An antibody Fv against the quinol monooxygenase YgiN

The target is YgiN from Pseudomonadota: MTIIVAGKLLLKAGMREEFIEKSIPAILLARQNKACVDFSVSPDSVDANRVNIFEQWTTEEALTKFRDSGPESDTLSMVEVVDIKEFTL

The starting Fv has these heavy-chain and light-chain variable domains: VH: QVQLVQSGSELKKPGASVKVSCKASGYTFTNYIMNWVRQAPGQGLEWMGWILAALDKTTYAQGFTGRFVFSLDTSVSTAYLQISSLKAEDTAVYYCARNRYSGFYFTNNSEGMDVWGQGTTVTVSS VL: DIQMTQSPSTLSASVGDRVTITCRASQSIQTWLAWYQQKPGKAPKLLIYKAKFLQSGVPSRFSGSGSGTEFTLTISSLQPDDFATYYCQQGREDPATFGQGTKLEIK

Predicted starting complex, target first:
Amino acid sequence: MTIIVAGKLLLKAGMREEFIEKSIPAILLARQNKACVDFSVSPDSVDANRVNIFEQWTTEEALTKFRDSGPESDTLSMVEVVDIKEFTL
Amino acid sequence: QVQLVQSGSELKKPGASVKVSCKASGYTFTNYIMNWVRQAPGQGLEWMGWILAALDKTTYAQGFTGRFVFSLDTSVSTAYLQISSLKAEDTAVYYCARNRYSGFYFTNNSEGMDVWGQGTTVTVSS
Amino acid sequence: DIQMTQSPSTLSASVGDRVTITCRASQSIQTWLAWYQQKPGKAPKLLIYKAKFLQSGVPSRFSGSGSGTEFTLTISSLQPDDFATYYCQQGREDPATFGQGTKLEIK
């Protein structure tokens, strides 16, 4: 089973650098999980207020458990638009 | 302890207004979607829409885009439902309920509502 | 809008029975389905999220299964506390519609 979580976040002006910095603990934790094939939060090369999200997981259970156990963060307050979707392949 | 505590029952006449409050405690109020759900007497659950402070975003179900207004006061972690020009068919129990939050960023899908207020009965009769 | 249809509308059962309640979506909702229990005069209580995951504090006799358009809630051995109305709700897209409910009554 392959689960892809992918899409974009449009951030409030000037927030991208702080958003990415605050995402690093979650990225590192996810990449240590054996069910996580990849987890990235990347700045968009064209839109200075955009980040691109990519996650790949081998099981839905691991993804759900990671989401349930992740630290609460104030990163959502930096976001204007969320356009992220989950795909099962 | 995560809680949602709603204001008390209301008895109103047609044409009046009501404002139901929903005070949250035990979590980061601004980062969770707050839903409003209606249940008319003897009927099932009806989703009315949601509000989220962190994205400054409100969504109403069709049928609730006029007389129904959601608002927040983040300084006291309280959500409000205001209903204007009350009609007899507005008689119902109104619930606030928060979505589950599962990560450091919001996704567009809902995993369900894990914490509910106790409900506020609004009765509209002449 | 995605329509959610539950069956049966009413179910009579005895303590100790295995019961199954079904929920059907008018189009695929993948696994974005929640199950709730509601007792008279009380707020709904989340039982199952993402079709199959048990909410914290919910007894293990409750289980959920399904994906796409067909979903089931199962109670493996019915207890007196389980007589209630059960609702499914899709979370794939707004409006997050509920099923019409299934009333589980004592036989």
């Amino acid at each position: 089973m392959t689960i892809i979580v992918a899409g974009k976040l449009l951030l409030k002006a000037g927030m991208r650098e702080e958003f990415i910095e605050k995402s690093i603990p979650a990225i590192l934790l996810a990449r240590q999980n054996k069910a996580c094939v990849d987890f990235s939060v990347s700045p968009d090369s064209v839109d200075a207020n955009r980040v691109n999200i990519f996650e790949q997981w081998t099981t839905e259970e691991a993804l759900t458990k990671f989401r349930d156990s992740g630290p609460e963060s104030d990163t959502l307050s930096m976001v204007e638009v969320v356009d992220i979707k989950e795909f099962t392949l | 302890q995560v809680q949602l505590v709603q204001s008390g029952s209301e008895l109103k006449k047609p044409g009046a207004s009501v404002k139901v409050s929903c005070k949250a405690s035990g979590y980061t109020f601004t980062n969770y979607i707050m839903n409003w759900v209606r249940q008319a007497p003897g009927q099932g659950l009806e989703w009315m829409g949601w509000i989220l402070a962190a994205l400054d975003k409100t969504t109403y179900a069709q049928g609730f885009t006029g007389r129904f207004v959601f608002s927040l006061d983040t300084s006291v972690s309280t959500a409000y439902l205001q209903i204007s020009s009350l009609k007899a068919e507005d008689t119902a129990v109104y619930y606030c309920a928060r979505n589950r939050y599962s990560g450091f960023y919001f996704t567009n899908n809902s995993e369900g509502m894990d914490v509910w207020g106790q409900g506020t009965t609004v009765t509209v009769s002449s | 809008d995605i329509q959610m249809t539950q069956s049966p509308s009413t179910l009579s059962a005895s303590v100790g029975d295995r019961v199954t309640i079904t929920c059907r979506a008018s189009q695929s909702i993948q696994t974005w389905l929640a199950w709730y229990q509601q007792k008279p005069g009380k707020a709904p209580k989340l039982l199952i999220y993402k079709a199959k995951f048990l909410q914290s504090g919910v007894p293990s006799r409750f289980s959920g299964s399904g994906s796409g358009t067909e979903f089931t809630l199962t109670i493996s051995s019915l207890q007196p506390d389980d007589f209630a109305t059960y609702y499914c709700q899709q979370g794939r897209e707004d409006p997050a519609t509920f099923g019409q409910g299934t009333k589980l009554e004592i036989k």

The site spans helix, strand and loop. It offers YgiN's hydrophobic Phe19, Phe39, Val41, Ile53, Leu76, Val82 and Ile84, alongside a largely polar stretch from Glu60 to Asp74. Residues are numbered sequentially along each chain, with no antibody numbering scheme.

Every structure and outcome here reflects how a prediction sees the interface, and none comes from the bench. Each candidate is made from, and compared with, the template, meaning the best design so far. The first template is the starting Fv, which has no reliably predicted position on YgiN.

Candidate 1. Heavy-chain Y32F in CDR-H1, together with light-chain F53M in CDR-L2, is computed to be unfavorable. One substitution removes a hydroxyl, and the other trades an aromatic ring for a flexible thioether. The Fv lacks a dependable pose before and after, so neither can be singled out.

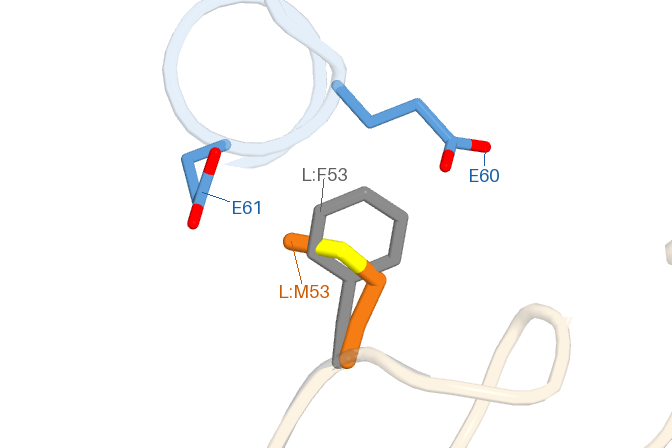
Light-chain F53M near YgiN Glu60 and Glu61, with the old binder laid onto the new pose; in the close-ups the old side chain is gray, the new one orange and the target's residues blue. These views use one predicted model apiece and draw its polar contacts as dashes; the discussion ignores those that don't recur across predictions.

Candidate 2. Heavy-chain T28G, in CDR-H1, is computed to be neutral. Glycine drops the side chain and frees the backbone, but makes no consistent contact with YgiN. Thr28 had no established partner to lose, and the template stays.

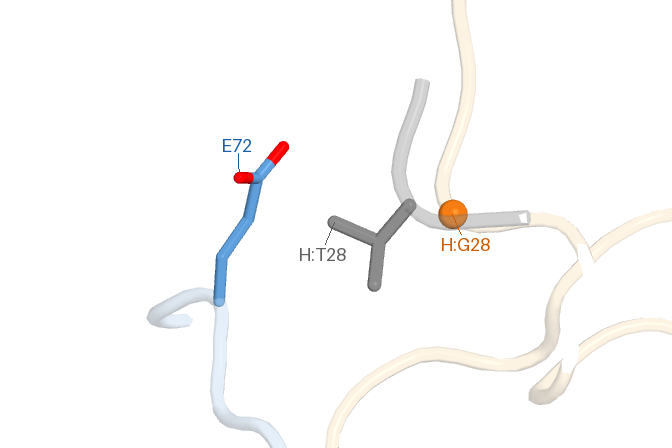
Heavy-chain T28G, shown with YgiN Glu72.

Candidate 3. Pairing heavy-chain T28D with light-chain F53L is computed to be unfavorable. CDR-H1 gains a negative charge while CDR-L2 loses a ring. Added acid might suit this acidic surface poorly, but the docking remains uncertain and either substitution could be responsible.

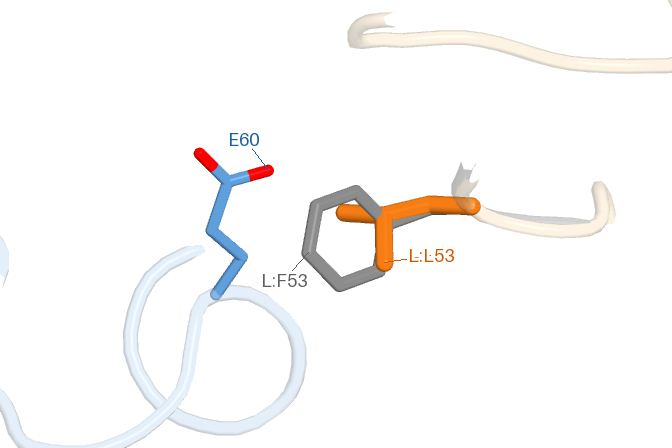
Light-chain F53L and YgiN Glu60, with the old binder laid onto the new pose.

Candidate 4. Heavy-chain Y32K is computed to make no appreciable difference. A flexible, positively charged side chain replaces the CDR-H1 tyrosine without settling the Fv on the target, and it is not kept.

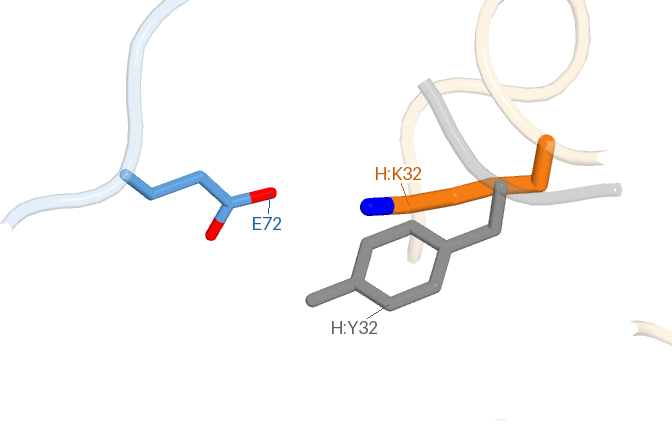
Heavy-chain Y32K, shown with YgiN Glu72.

Candidate 5. Light-chain Y49L, at the framework position just before CDR-L2, is computed to be unfavorable. Leucine keeps hydrophobic bulk but gives up both ring and hydroxyl. Tyrosine is preferred here, although no reliable contacts show why.

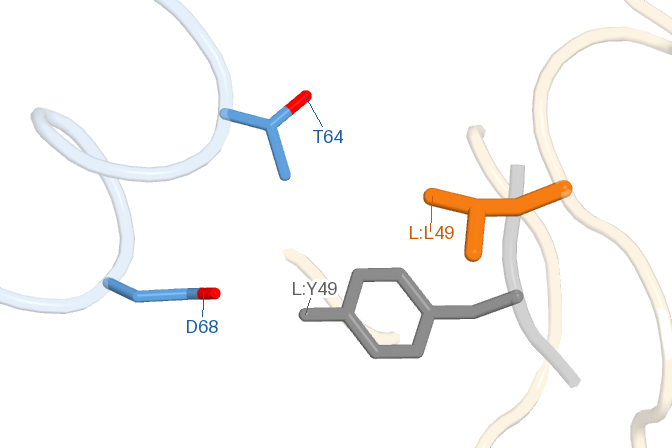
Light-chain Y49L, shown with YgiN Thr64 and Asp68.

Candidate 6. For heavy-chain E111D, in CDR-H3, the computed effect is neutral. The side chain shortens by a methylene and keeps its charge. The pose is still unresolved, and Glu111 stays.

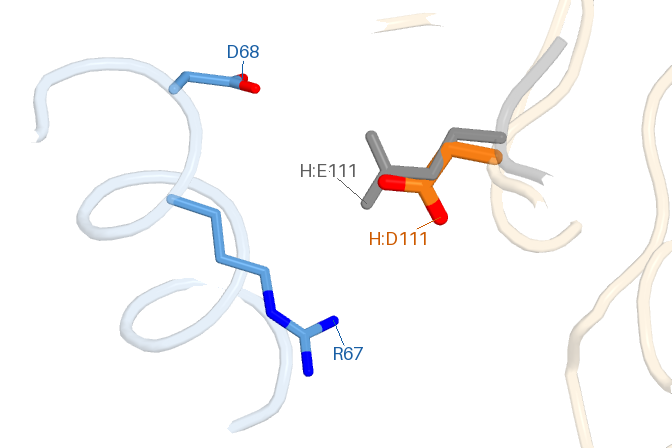
Heavy-chain E111D, shown with YgiN Arg67 and Asp68.

Candidate 7. Light-chain K50R, in CDR-L2, is computed to be about even with the template. Arginine spreads the same positive charge over a broader group with more hydrogen-bond donors, yet no definite docking emerges. Lysine is retained.

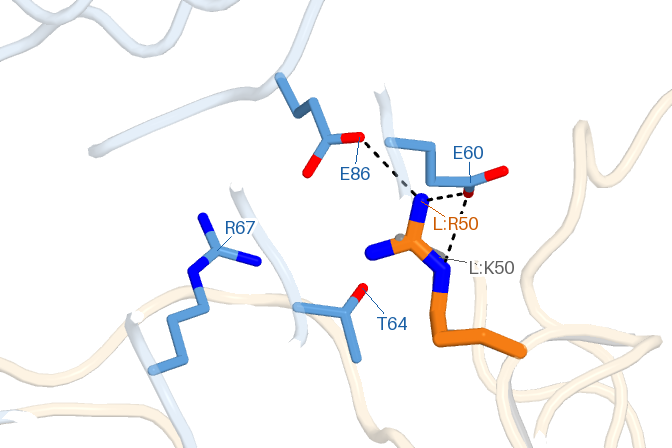
Light-chain K50R, shown with YgiN Glu60, Thr64, Arg67 and Glu86.

Candidate 8. Heavy-chain R100Y, in CDR-H3, is computed to be unfavorable. Losing a positive charge could plausibly hurt against an acid-rich target. That is only an inference, since neither version can be placed with confidence.

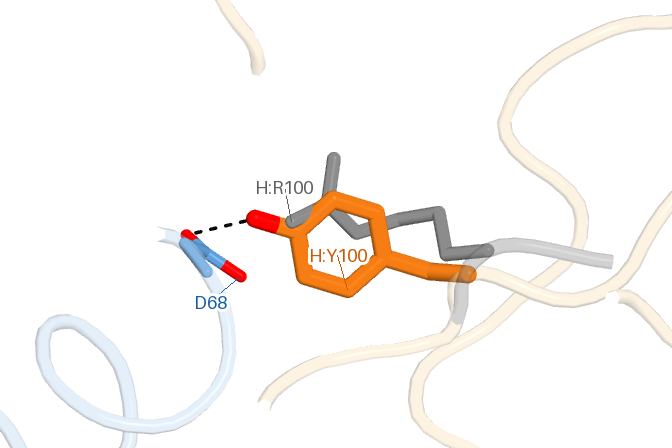
Heavy-chain R100Y, shown with YgiN Asp68.

Candidate 9. The combination of heavy-chain F104W and light-chain Q30R is computed to be unfavorable. It enlarges a CDR-H3 aromatic and adds positive charge to CDR-L1. There are no trustworthy contacts to explain the result, and the starting Fv remains the template.

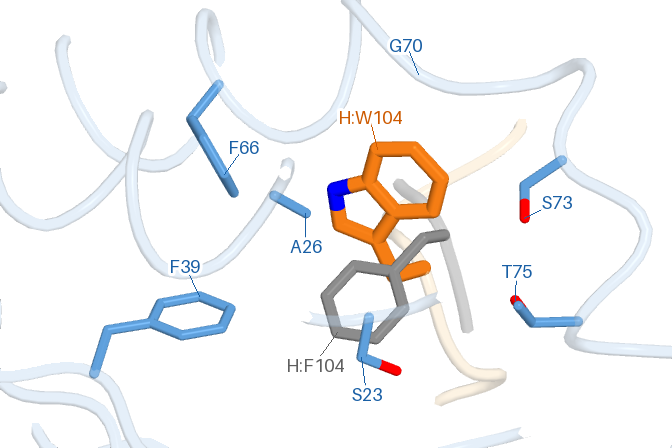
Heavy-chain F104W, shown with YgiN residues including Ala26, Phe39, Phe66 and Gly70.

Candidate 10. Heavy-chain Y105N with light-chain K52R is computed to be favorable. Where the template had no settled pose, there are now defined contacts. Heavy-chain Asn105, in CDR-H3, lies against YgiN Ile84 and hydrogen-bonds to its backbone, while light-chain Arg52, in CDR-L2, forms salt bridges with Glu60 and Glu61. A small amide suits exposed strand backbone, and a guanidinium suits neighboring carboxylates on a helix. Either or both may account for the gain, and both enter the template.

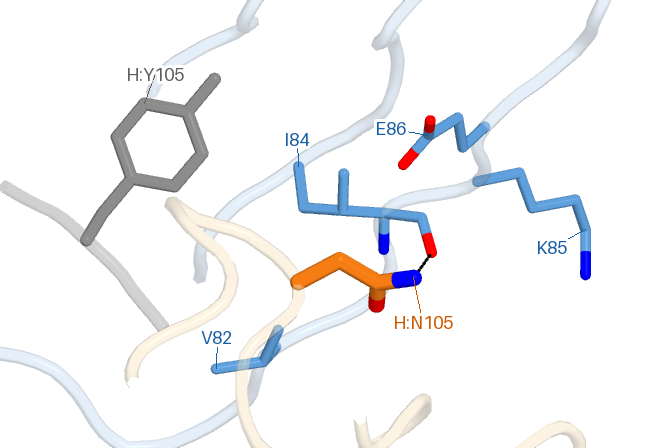
Heavy-chain Y105N and YgiN Val82, Ile84, Lys85 and Glu86, with the old binder laid onto the new pose.

Candidate 11. Light-chain Y49H and F53K together are computed to be unfavorable. In the template, Tyr49 rests on YgiN Thr64 and Phe53 on Glu60 and Glu61. His49 keeps no steady contact, while Lys53 makes a salt bridge with Glu60. The pose moves, giving heavy-chain Asn108 and Asn109 hydrogen bonds to the backbone of YgiN Ile84 and Glu86, respectively. Meanwhile heavy-chain Asn31 and Ala54 leave the target's Leu76, and Tyr32 leaves its Pro71. The new polar contacts apparently fail to repay the lost packing, and the pair is dropped.

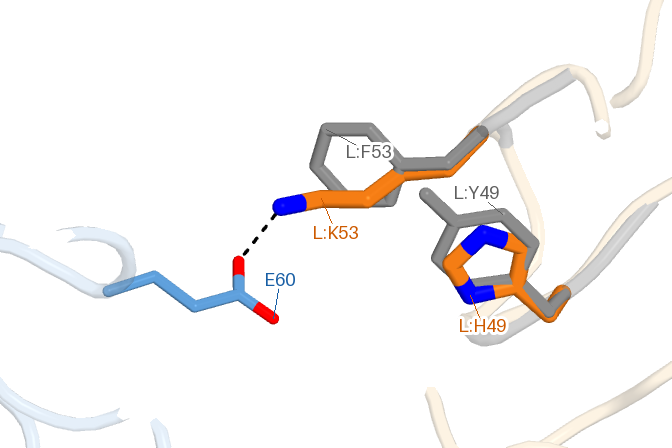
Light-chain F53K and Y49H with YgiN Glu60, the old binder laid onto the new pose.

Candidate 12. Heavy-chain F104N, in CDR-H3, is computed to be unfavorable. Phe104 sits among YgiN Leu9, Phe39, Val41, Ile53 and Ile84, a hydrophobic patch formed by the strands. In a shifted pose, Asn104 instead hydrogen-bonds to the backbone of Phe66 and touches Phe66, Arg67 and Gly70. Heavy-chain Ser102 and Asn105 reach the target's Arg67, and Phe106 reaches Ile84, but Tyr32 and Tyr101 lose Pro71. A small polar amide is probably a poor replacement for a ring on such a nonpolar surface.

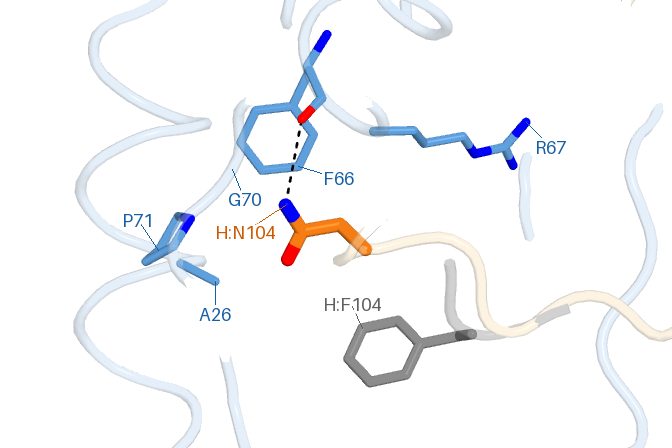
Heavy-chain F104N and YgiN Ala26, Phe66, Arg67, Gly70 and Pro71, with the old binder laid onto the new pose.

Candidate 13. Heavy-chain L55M, in CDR-H2, is computed to be favorable. Leu55 touches YgiN Val79, and the longer, unbranched methionine extends that contact to Val82. Elsewhere, heavy-chain Phe106 lets go of Val82 and Tyr101 gains packing against Arg67. Better reach across the valines is the likely benefit, and Met55 joins the template.

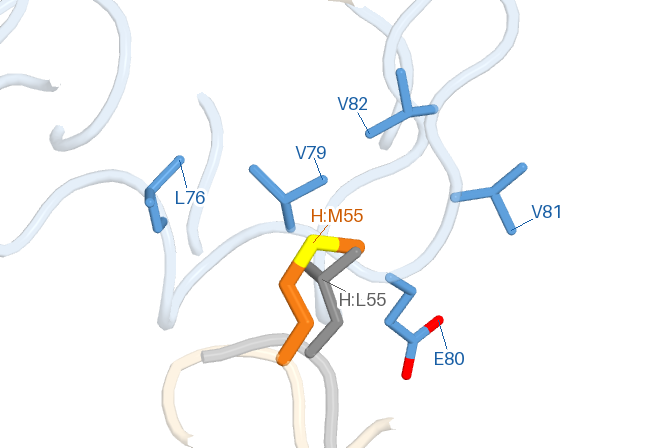
Heavy-chain L55M, shown with YgiN Leu76, Val79, Glu80, Val81 and Val82.

Candidate 14. Heavy-chain F104N, now on the Met55 template, is computed to be unfavorable. The phenylalanine occupies the same strand patch and also touches YgiN Glu55. Asparagine again abandons it for Phe66 and its backbone. As the Fv shifts, heavy-chain Gly103 gains a backbone hydrogen bond with the target's Arg67, but Asn31 and Tyr32 lose their packing in the Pro71 and Leu76 region. The repeat supports a need for hydrophobic bulk, and Phe104 stays.

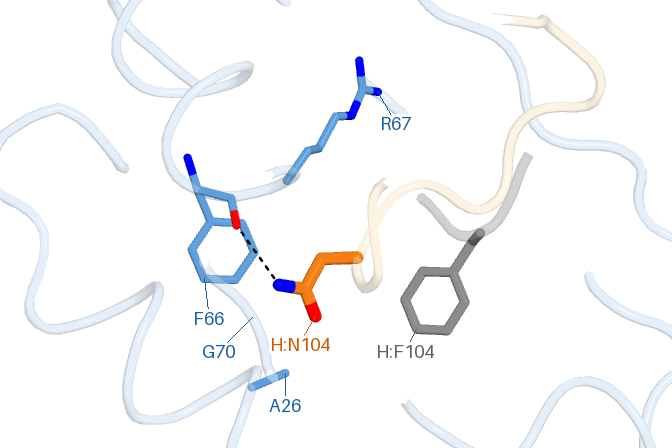
Heavy-chain F104N and YgiN Ala26, Phe66, Arg67 and Gly70, with the old binder laid onto the new pose.

Candidate 15. Heavy-chain N108L, in CDR-H3, is computed to be favorable and is kept. Asn108 hydrogen-bonds to the backbone of YgiN Val82, whereas leucine packs against that valine. The pose shifts, so that heavy-chain Asn31 leaves the target's Pro71 and Leu76, and Tyr32 leaves Pro71. In exchange, heavy-chain Thr28 and Tyr32 hydrogen-bond to Glu72. The gain may come from the nonpolar match with Val82, from the wider rearrangement, or from both.

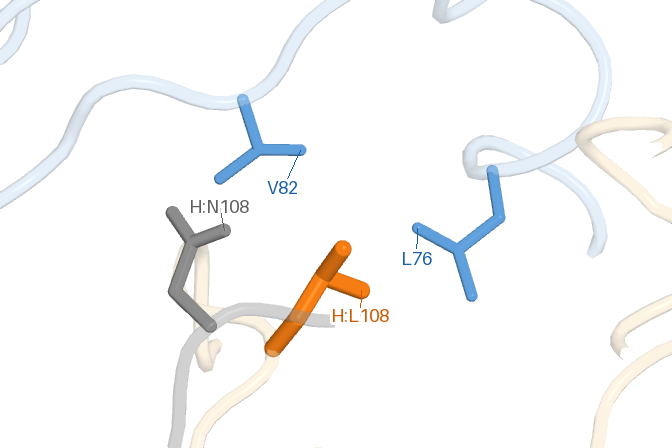
Heavy-chain N108L and YgiN Leu76 and Val82, with the old binder laid onto the new pose.

Candidate 15 is the best design overall, carrying heavy-chain L55M, Y105N and N108L and light-chain K52R. It is computed to be far more favorable than the start, with a confidently predicted interface.

Its sequences are: VH: QVQLVQSGSELKKPGASVKVSCKASGYTFTNYIMNWVRQAPGQGLEWMGWILAAMDKTTYAQGFTGRFVFSLDTSVSTAYLQISSLKAEDTAVYYCARNRYSGFNFTLNSEGMDVWGQGTTVTVSS VL: DIQMTQSPSTLSASVGDRVTITCRASQSIQTWLAWYQQKPGKAPKLLIYKARFLQSGVPSRFSGSGSGTEFTLTISSLQPDDFATYYCQQGREDPATFGQGTKLEIK

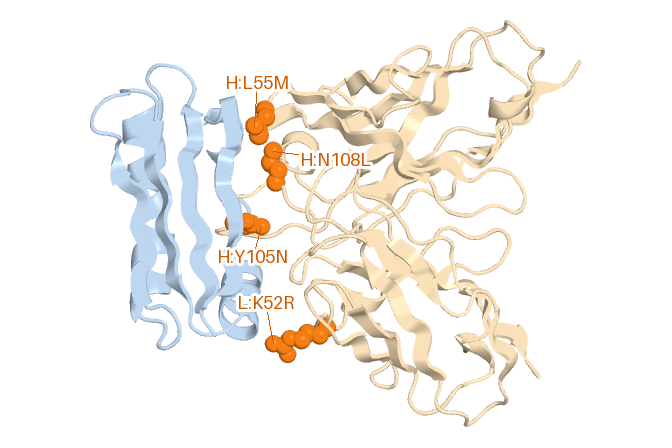
The whole final complex, with YgiN pale blue, the Fv pale orange and the side chains that differ from the start as orange spheres.

What the predictions favor against YgiN is a hydrophobic CDR-H3 with a polar rim. In the final pose, heavy-chain Phe106 covers the target's Phe19, Phe39, Val41 and Ile53, while Phe104 has moved to Ala26, Leu29, Phe66, Gly70 and Pro71. Aliphatic side chains suit the adjoining surface, with heavy-chain Met55 on Leu76, Val79 and Val82, Leu108 on Val82, and Ala54 on Leu76.

The rim favors hydrogen-bond donors and well-placed positive charges. Heavy-chain Thr28 and Tyr32 meet YgiN Glu72, and Tyr101 bonds to the backbone of Pro71 and Ser73. Heavy-chain Arg100 and light-chain Tyr49 engage Asp68. Light-chain Lys50 and Thr31 meet Glu60, Phe53 lies across Glu61 and Thr64, and Gln30 and Trp32 rest on Glu86.

Heavy-chain Asn105 and light-chain Arg52 are supported only as a pair, and their original contacts do not persist: Asn105 now rests on YgiN Arg67, and Arg52 is no longer among the contacts. Like charges also remain close, with heavy-chain Glu111 near Asp68 and light-chain Lys50 near Arg67, and only charge-preserving substitutions were tried at those positions.

The predictions argue against a small polar residue at heavy-chain 104, and against giving up heavy-chain Arg100 or light-chain Tyr49. Replacing light-chain Phe53 also fares poorly, though always in company with another substitution. Above all, they caution against trading away hydrophobic packing for an extra hydrogen bond or salt bridge.